An arginine stands near the start of a helix on a haloacid dehalogenase-like hydrolase from Bifidobacterium, just past an exposed loop and a few steps from a lysine, a tryptophan and a valine. That mix of positive charge and greasy surface was the site for a 119-residue nanobody, edited one round at a time. Every structure and outcome here came from computation, and none was measured at the bench.

The target, which may be one domain of the protein: MGSGMQRFRTVVAEQDSGDRRYDTVLFDLYGTLVDIRTDEDDPEAWETLRDFLDEAGAHYDSADQLRDRFMGARALSSAVPVGHDPAFYEPDLLPTYRAMFSLRGMRVGERLSRKAAWVFRQASTRLIWLYPGALDMLKLLKGRGLRVVLLSNAQSCYTRPELTMLGLDDVFDDILISSEEHVRKPGKEFFARALDRAGTTADRTVMVGNDEDNDILGARHAGIDGVYLRTGISPYSDPMESAAAVLSLKGADYEGLANFLLA

The starting nanobody: QVQLAETGGGLVQPGGARTLSCAASESILSLPDMGWYRQAPGKPRELVAEISNNGETDYGDSLKGRFTISRDNAANTVNLQMNNLAPEDTALYYCNAFTDRSGDFRLYWGQGTQVTVSS

Co-folded model of the target and the binder:
Amino acid sequence: MGSGMQRFRTVVAEQDSGDRRYDTVLFDLYGTLVDIRTDEDDPEAWETLRDFLDEAGAHYDSADQLRDRFMGARALSSAVPVGHDPAFYEPDLLPTYRAMFSLRGMRVGERLSRKAAWVFRQASTRLIWLYPGALDMLKLLKGRGLRVVLLSNAQSCYTRPELTMLGLDDVFDDILISSEEHVRKPGKEFFARALDRAGTTADRTVMVGNDEDNDILGARHAGIDGVYLRTGISPYSDPMESAAAVLSLKGADYEGLANFLLA
Amino acid sequence: QVQLAETGGGLVQPGGARTLSCAASESILSLPDMGWYRQAPGKPRELVAEISNNGETDYGDSLKGRFTISRDNAANTVNLQMNNLAPEDTALYYCNAFTDRSGDFRLYWGQGTQVTVSS
């Protein structure tokens, strides 16, 4: 605070979230806040999973056998349940990991299944880190009264440990992961759940993402304005600027994003 | 290397109760997950109960209410209270513990303690 309190007080009053166009920001994760590269075809990743399962009592003859059984179990667990829209259903991968134990005569709980998933995810990850300035930007938006919500097409068994590892557990007001909700972007239902969870409306909300179809067009169909970040993870065929977005930024330009949101 | 020692097994009458105890060679405060599994001859090994270092619990199917897992930090043990025992509860009961050192996951097992519910 210091002797400049009057100056800071004026800035805070002008930055009251109640006067802004938006009160809530939905963020995509991978390619928007987090840079990541994985290789699930890496034979050493499958051998690492096999070694973990073997130690736990679920024995496989080889990493190739394990992978074959995994792919079969995943295909079965990915079937769309009655009452779900197949175009926007997101299966949960955790039952596939649980099946790796039960196929070898071991009935385990959710916690050991999650550890098996995390073992494989870590072994198949080549790099993962926050884009520079991501955490500071999220804290700035919250400090200025915006609600900050994660809205990610992802697998909870991978993403939750990654959020913890990256120091992101406490920065989001709400976290929605498609495998937990069983719906995915660009489906309107996933956006509707985010609005309901945040206690806000579409016209007071903006979606920030790097994928034109899932994030920007998905948000527009739900009546939500989009801000497009063209990053290295953006699909190759996506445009350099999105005509459907209210703002397009090159890369992880969080200064440009914050200037727009806080104007 | 974590060593686990189970005690409290033995012969029990149907409808009876028994408490199993698992002692660890290091502080259970440093073990984020501990639990009990059981295996009867010719049957799969299956989860009975597990408990995190913050006290969150999980139970095998149909065992919640009859079986209760708890931490005793003073005694450095994880305990399994078993009530209303039936012949189908006859099994070798194993304690396990999990360590996580910067993503290096290790799972440890005890030698097991036999619980036999008489016919």

Residues are numbered sequentially along each chain, not by an antibody scheme. In the starting model, the nanobody's framework lay along the target's loop, with binder R45 and L47 making backbone hydrogen bonds there. Binder D33 in CDR1 formed salt bridges with that arginine, target R111, and with target K115, while binder E50 in CDR2 rested against R111. CDR3 covered a largely hydrophobic patch made of target F52, A56, L112, W118 and V119. This design was the first lead, and each round was made from and compared with the current lead.

Round 1 tried L29S in CDR1, and predicted binding was essentially unchanged. Neither the leucine nor the smaller, polar serine kept up any contact with the target, so the interface had little to gain or lose. The starting design remained the lead.

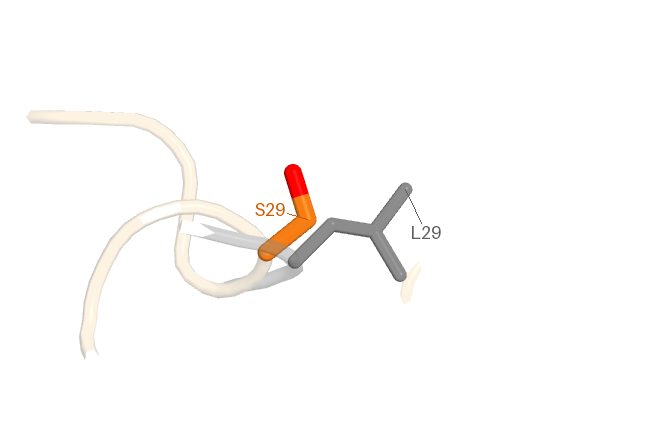
L29S, with no target residue near enough to draw; in the close-ups the old side chain is gray, the new one orange and target residues blue. Throughout, dashed lines are the polar contacts of just the one model drawn; a bond that most other predictions lack is treated as absent in the text.

In round 2, E50Y in CDR2 was predicted to weaken binding sharply. The glutamate had lain against target R111, and with tyrosine in its place the nanobody could no longer be positioned reliably on the target. The edit removed a negative charge beside an arginine and added a bulky ring, and either could have been the trouble. E50 stayed.

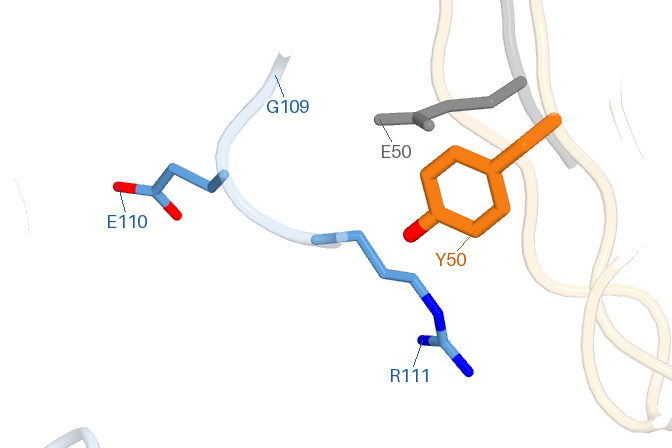
E50Y beside target G109, E110 and R111.

Round 3 brought F105I in CDR3, which outperformed the current lead in silico. The phenylalanine had rested on target W118 and V119. Isoleucine held on to both and also reached target F52 and K115. Elsewhere, the backbone of binder G103 gained a hydrogen bond to target Q122, and binder R45 came up against target M106. A plausible reading is that the compact, branched side chain let CDR3 settle more snugly than the flat ring had. F105I was carried forward.

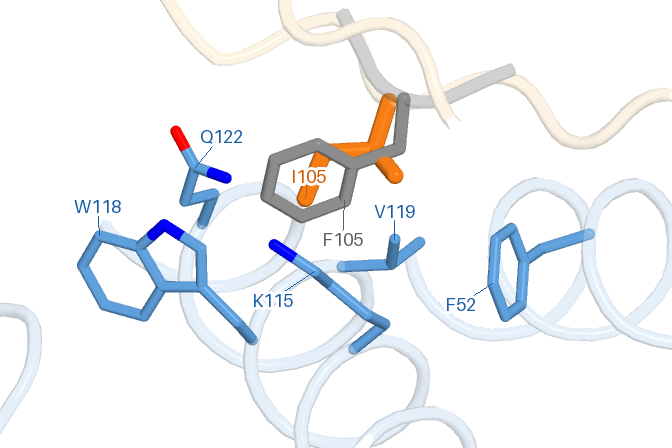
F105I among target F52, K115, W118, V119 and Q122.

Round 4 paired two CDR2 edits, E50R and D58E, and the design ranked far lower. In the lead, E50 touched target R111 and hydrogen-bonded to its backbone, while D58 only grazed target E110. The edited design had no dependable binding pose. Placing an arginine next to the target's own arginine was a likely cause, especially as position 50 had already rejected tyrosine, but this round could not separate the two edits. Neither was kept.

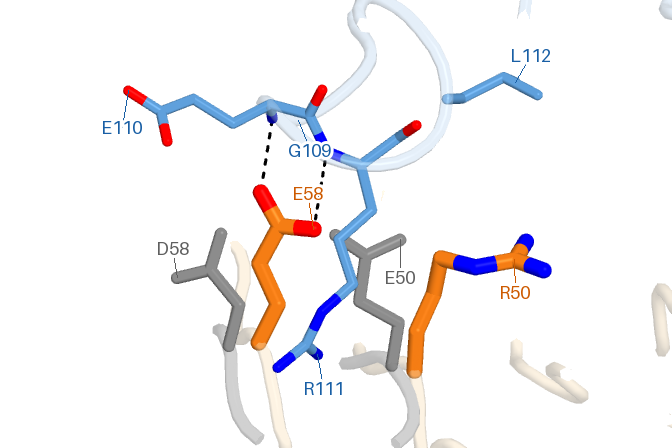
E50R and D58E with target G109, E110, R111 and L112.

With N54D in round 5, also in CDR2, the design ranked level with the current lead. Neither asparagine nor aspartate engaged the target steadily, so the added negative charge had no direct partner. Binder R45 lost its contact with target M106 at no evident cost, and the lead stood.

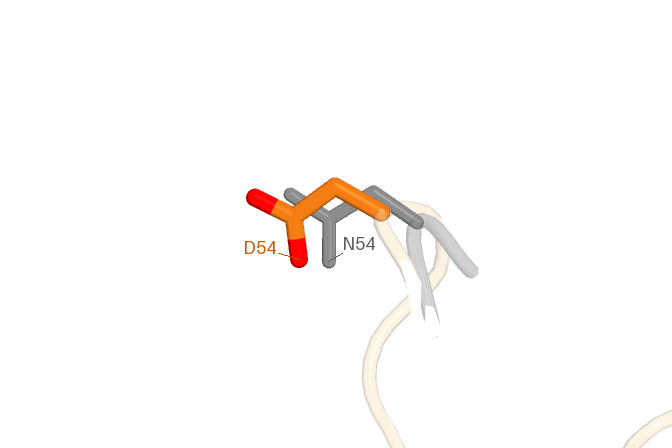
N54D, with no target residue close enough to be shown.

Round 6 combined D58E in CDR2 with R101K in CDR3, and the modelled interface improved. Where the aspartate had merely brushed target E110, the glutamate lay against G109, E110 and R111 and hydrogen-bonded to the backbone of the latter two. Backbone NH groups at the start of a helix are often free to bind a carboxylate, and one extra methylene seems to have brought this one within reach. Binder R45 again let go of target M106.

Position 101 made no lasting contact as arginine or lysine. The contacts therefore pointed to D58E, although the two edits were not tested apart here. They also made E50R the stronger suspect in round 4. Both D58E and R101K joined F105I in the current lead.

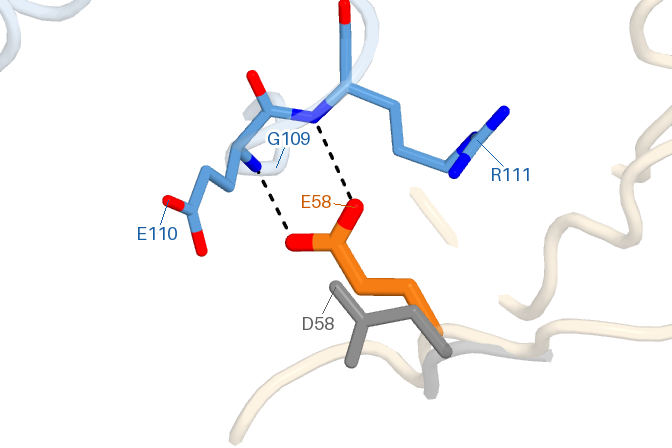
D58E alongside target G109, E110 and R111.

L31F in CDR1 and N54D in CDR2 came together in round 7 and left predicted binding about where it was. Neither position held a contact with the target before or after, so the new aromatic ring and the new charge apparently had nothing to act on. Both were set aside.

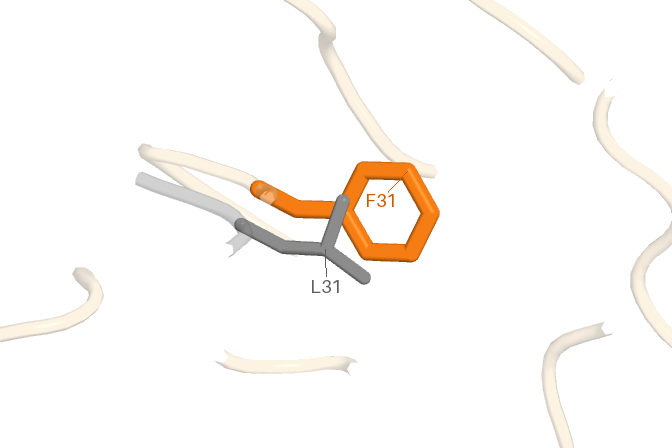
L31F, with no target residue within drawing distance.

In round 8, S52Y in CDR2 and G103S in CDR3 made the modelled interface deteriorate badly. The tyrosine pressed against target R111, which the serine had scarcely reached, and binder D33 gained contact with that arginine too. But the polar network around it suffered: binder E56 lost the salt bridge it made with R111 in the lead, and binder E58 lost its hydrogen bond to the R111 backbone.

At position 103, serine still hydrogen-bonded to target Q122, as the glycine backbone had, but binder L107 lost a backbone hydrogen bond to target E55. The ring may have crowded the acidic groups around R111, or giving up glycine may have strained CDR3. The blame could not be assigned, and the lead was retained.

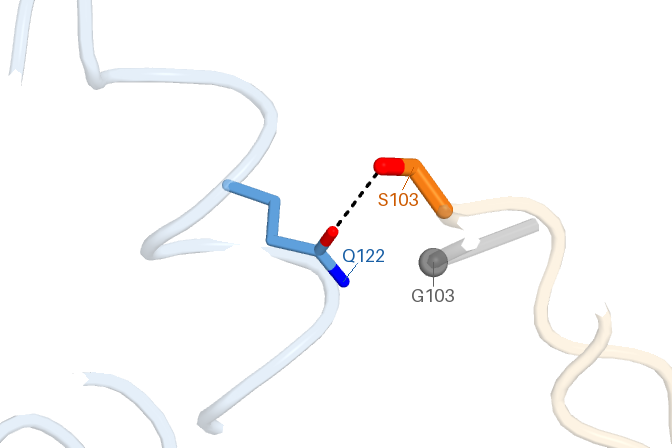
G103S next to target Q122.

Round 9 tested L107W in CDR3, which underperformed in silico. The leucine had sat against target A56, with its backbone hydrogen-bonded to target E55. Tryptophan touched E55, A56 and L112, but the hydrogen bond was gone, and binder F98 lost contact with target F52. The large indole probably displaced its surroundings enough to cost more than it added. L107 was kept.

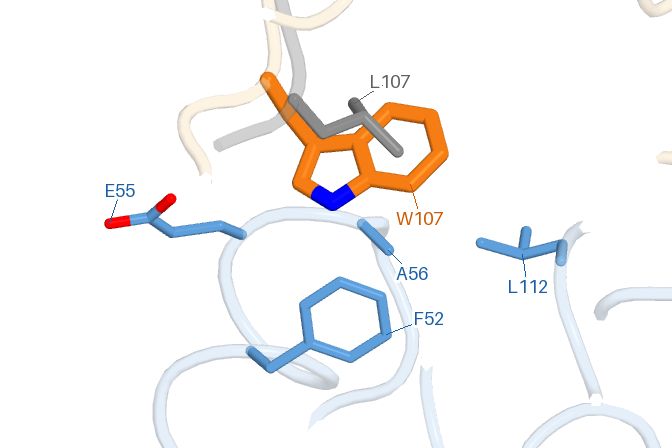
L107W with target F52, E55, A56 and L112.

N54D returned by itself in round 10, and predicted binding again held steady. Even with E58 now in the same loop, position 54 made no persistent contact in either form. The lead did not change.

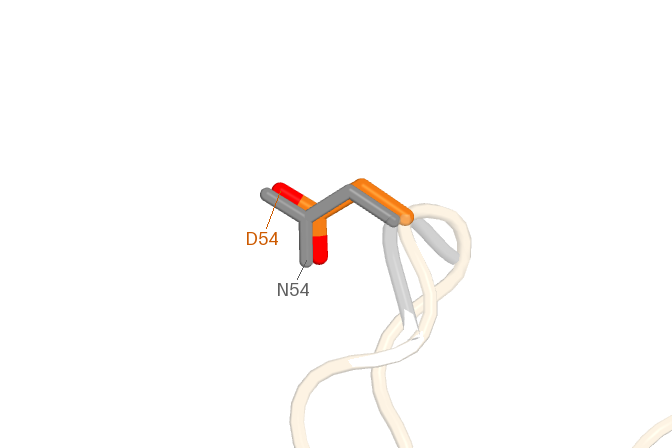
N54D, with no target residue nearby to draw.

Round 11 joined D33W in CDR1 to F98Q in CDR3, and the design ranked about the same as the current lead. Behind that tie was a considerable rearrangement. Tryptophan gave up the aspartate's salt bridges with target R111 and K115 and leaned on R111 instead, while binder E56 also lost its salt bridge to R111. Glutamine gave up the phenylalanine's contacts with target F52 and L112, stayed against K115 and added a hydrogen bond to R111.

Meanwhile, binder L107 picked up contacts with target F52, E55 and L112, covering some of the surface that F98 had left. Gains and losses may have cancelled, though that says little about either edit alone. The pair was not adopted.

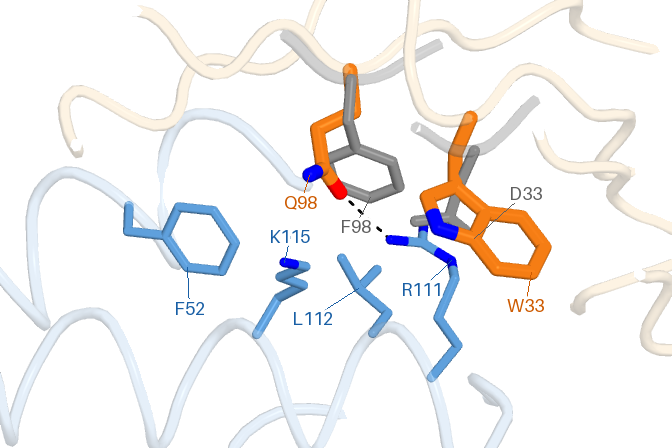
F98Q and D33W amid target F52, R111, L112 and K115.

Round 12 revisited L29S, with no real change in predicted binding. This CDR1 position still stayed clear of the target as either leucine or serine, and the leucine remained.

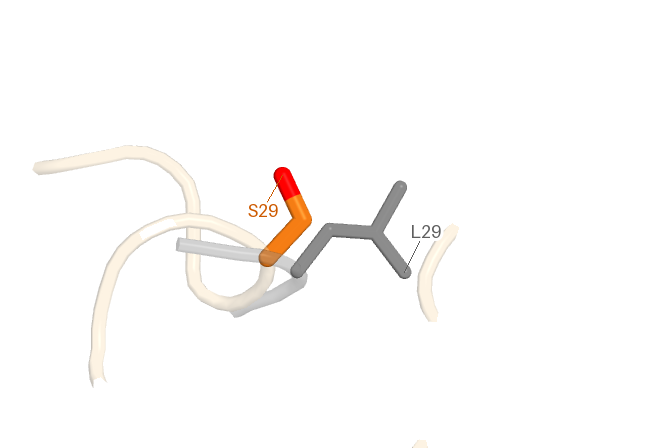
L29S, again with no target residue in drawing range.

S52Q and E58K, both in CDR2, made up round 13 and were predicted to weaken binding greatly. In the lead, S52 only skimmed target R111, whereas E58 was bonded to the backbone at the start of the target's helix. After the edits, no trustworthy pose emerged. Lysine cannot accept those hydrogen bonds and would bring positive charge toward R111, which made it the likelier culprit, though the larger side chain at 52 may have contributed. Both edits were dropped.

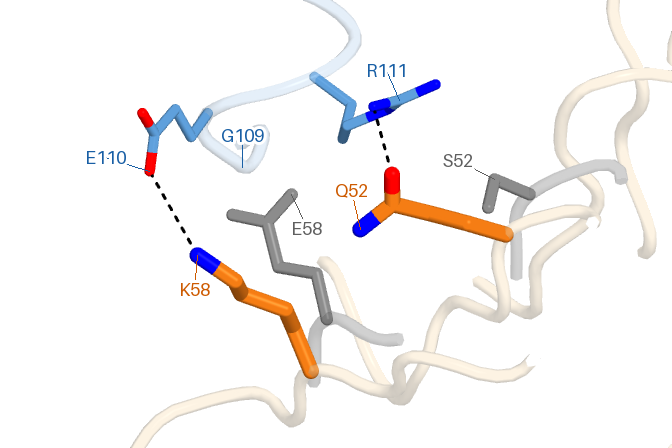
E58K and S52Q near target G109, E110 and R111.

In round 14, a design carrying E58S in CDR2 and I105M in CDR3 ranked far below the current lead. Serine kept none of the glutamate's contacts with target G109, E110 and R111, presumably being too short. Methionine lay against target W118 and V119, just as isoleucine did in this lead. Yet CDR3 loosened: binder F98 left target L112, and the backbone hydrogen bonds from binder G103 to target Q122 and from binder L107 to target E55 disappeared. Either edit could have contributed, and neither was carried forward.

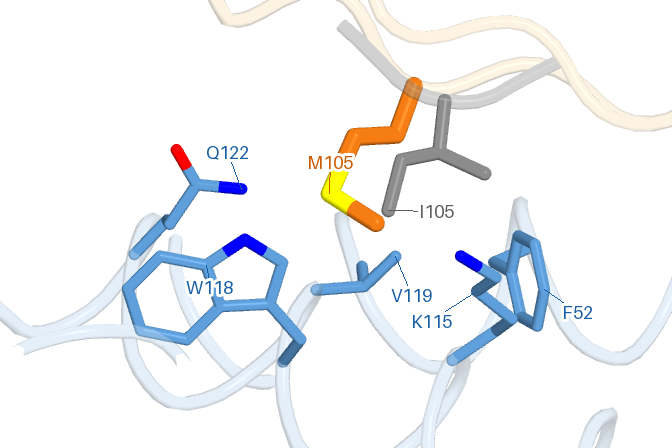
I105M with target F52, K115, W118, V119 and Q122.

Round 15 made the single edit E58L in CDR2, and predicted binding was greatly reduced. Leucine has roughly the bulk of glutamate but no carboxylate, and it only brushed target E110 and R111, without the backbone hydrogen bonds. This isolated the value of E58. Together with the aspartate, lysine and serine variants, it suggested that the position needed both reach and a hydrogen-bond acceptor. E58 stayed.

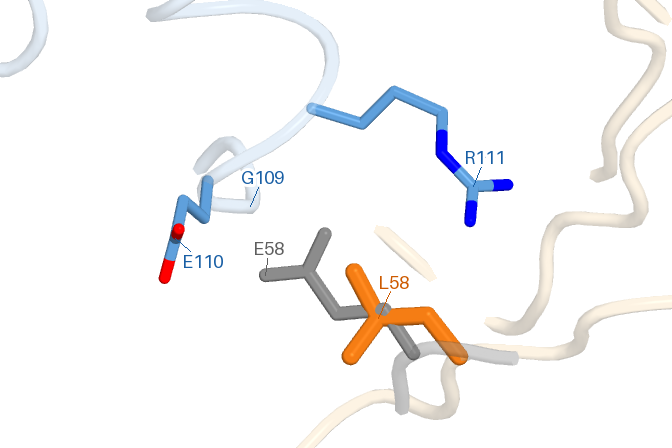
E58L facing target G109, E110 and R111.

The best design overall was the lead from round 6, carrying D58E, R101K and F105I. It ranked far higher than the starting nanobody, and its interface was predicted with confidence.

The final sequence: QVQLAETGGGLVQPGGARTLSCAASESILSLPDMGWYRQAPGKPRELVAEISNNGETEYGDSLKGRFTISRDNAANTVNLQMNNLAPEDTALYYCNAFTDKSGDIRLYWGQGTQVTVSS

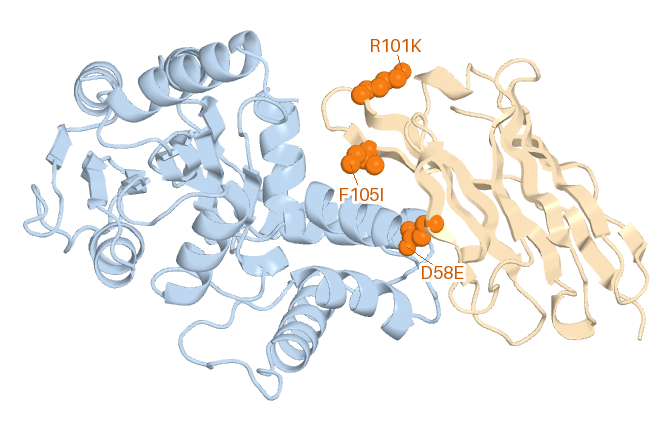
The final complex, with the target in pale blue, the binder in pale orange and the side chains that differ from the start as orange spheres.

Against this target, the predictions favored acidic side chains around R111. The clearest cases were glutamate at binder position 58, long enough to bond to the backbone of target E110 and R111, and glutamate at 50, against the arginine itself. Binder D33 and E56 added salt bridges, although one combination of edits lost them without a net penalty. Next door, framework residues 44 to 47 held the target's loop, largely through backbone hydrogen bonds to target R107.

On the hydrophobic patch, the predictions favored moderately sized aliphatic side chains: isoleucine at binder 105 against target W118 and V119, and leucine at 107 against target A56. Around them, binder F98 covered target F52 and L112, binder R106 paired with target E55, and CDR3's backbone bonded to target E55 and Q122. Edits at binder 29, 31 and 54, which made no steady contact, mattered little. The things to avoid were tryptophan at 107, the loss of either glutamate at 50 or 58, and, on the less certain evidence of paired edits, positive charge or added bulk in CDR2 next to R111.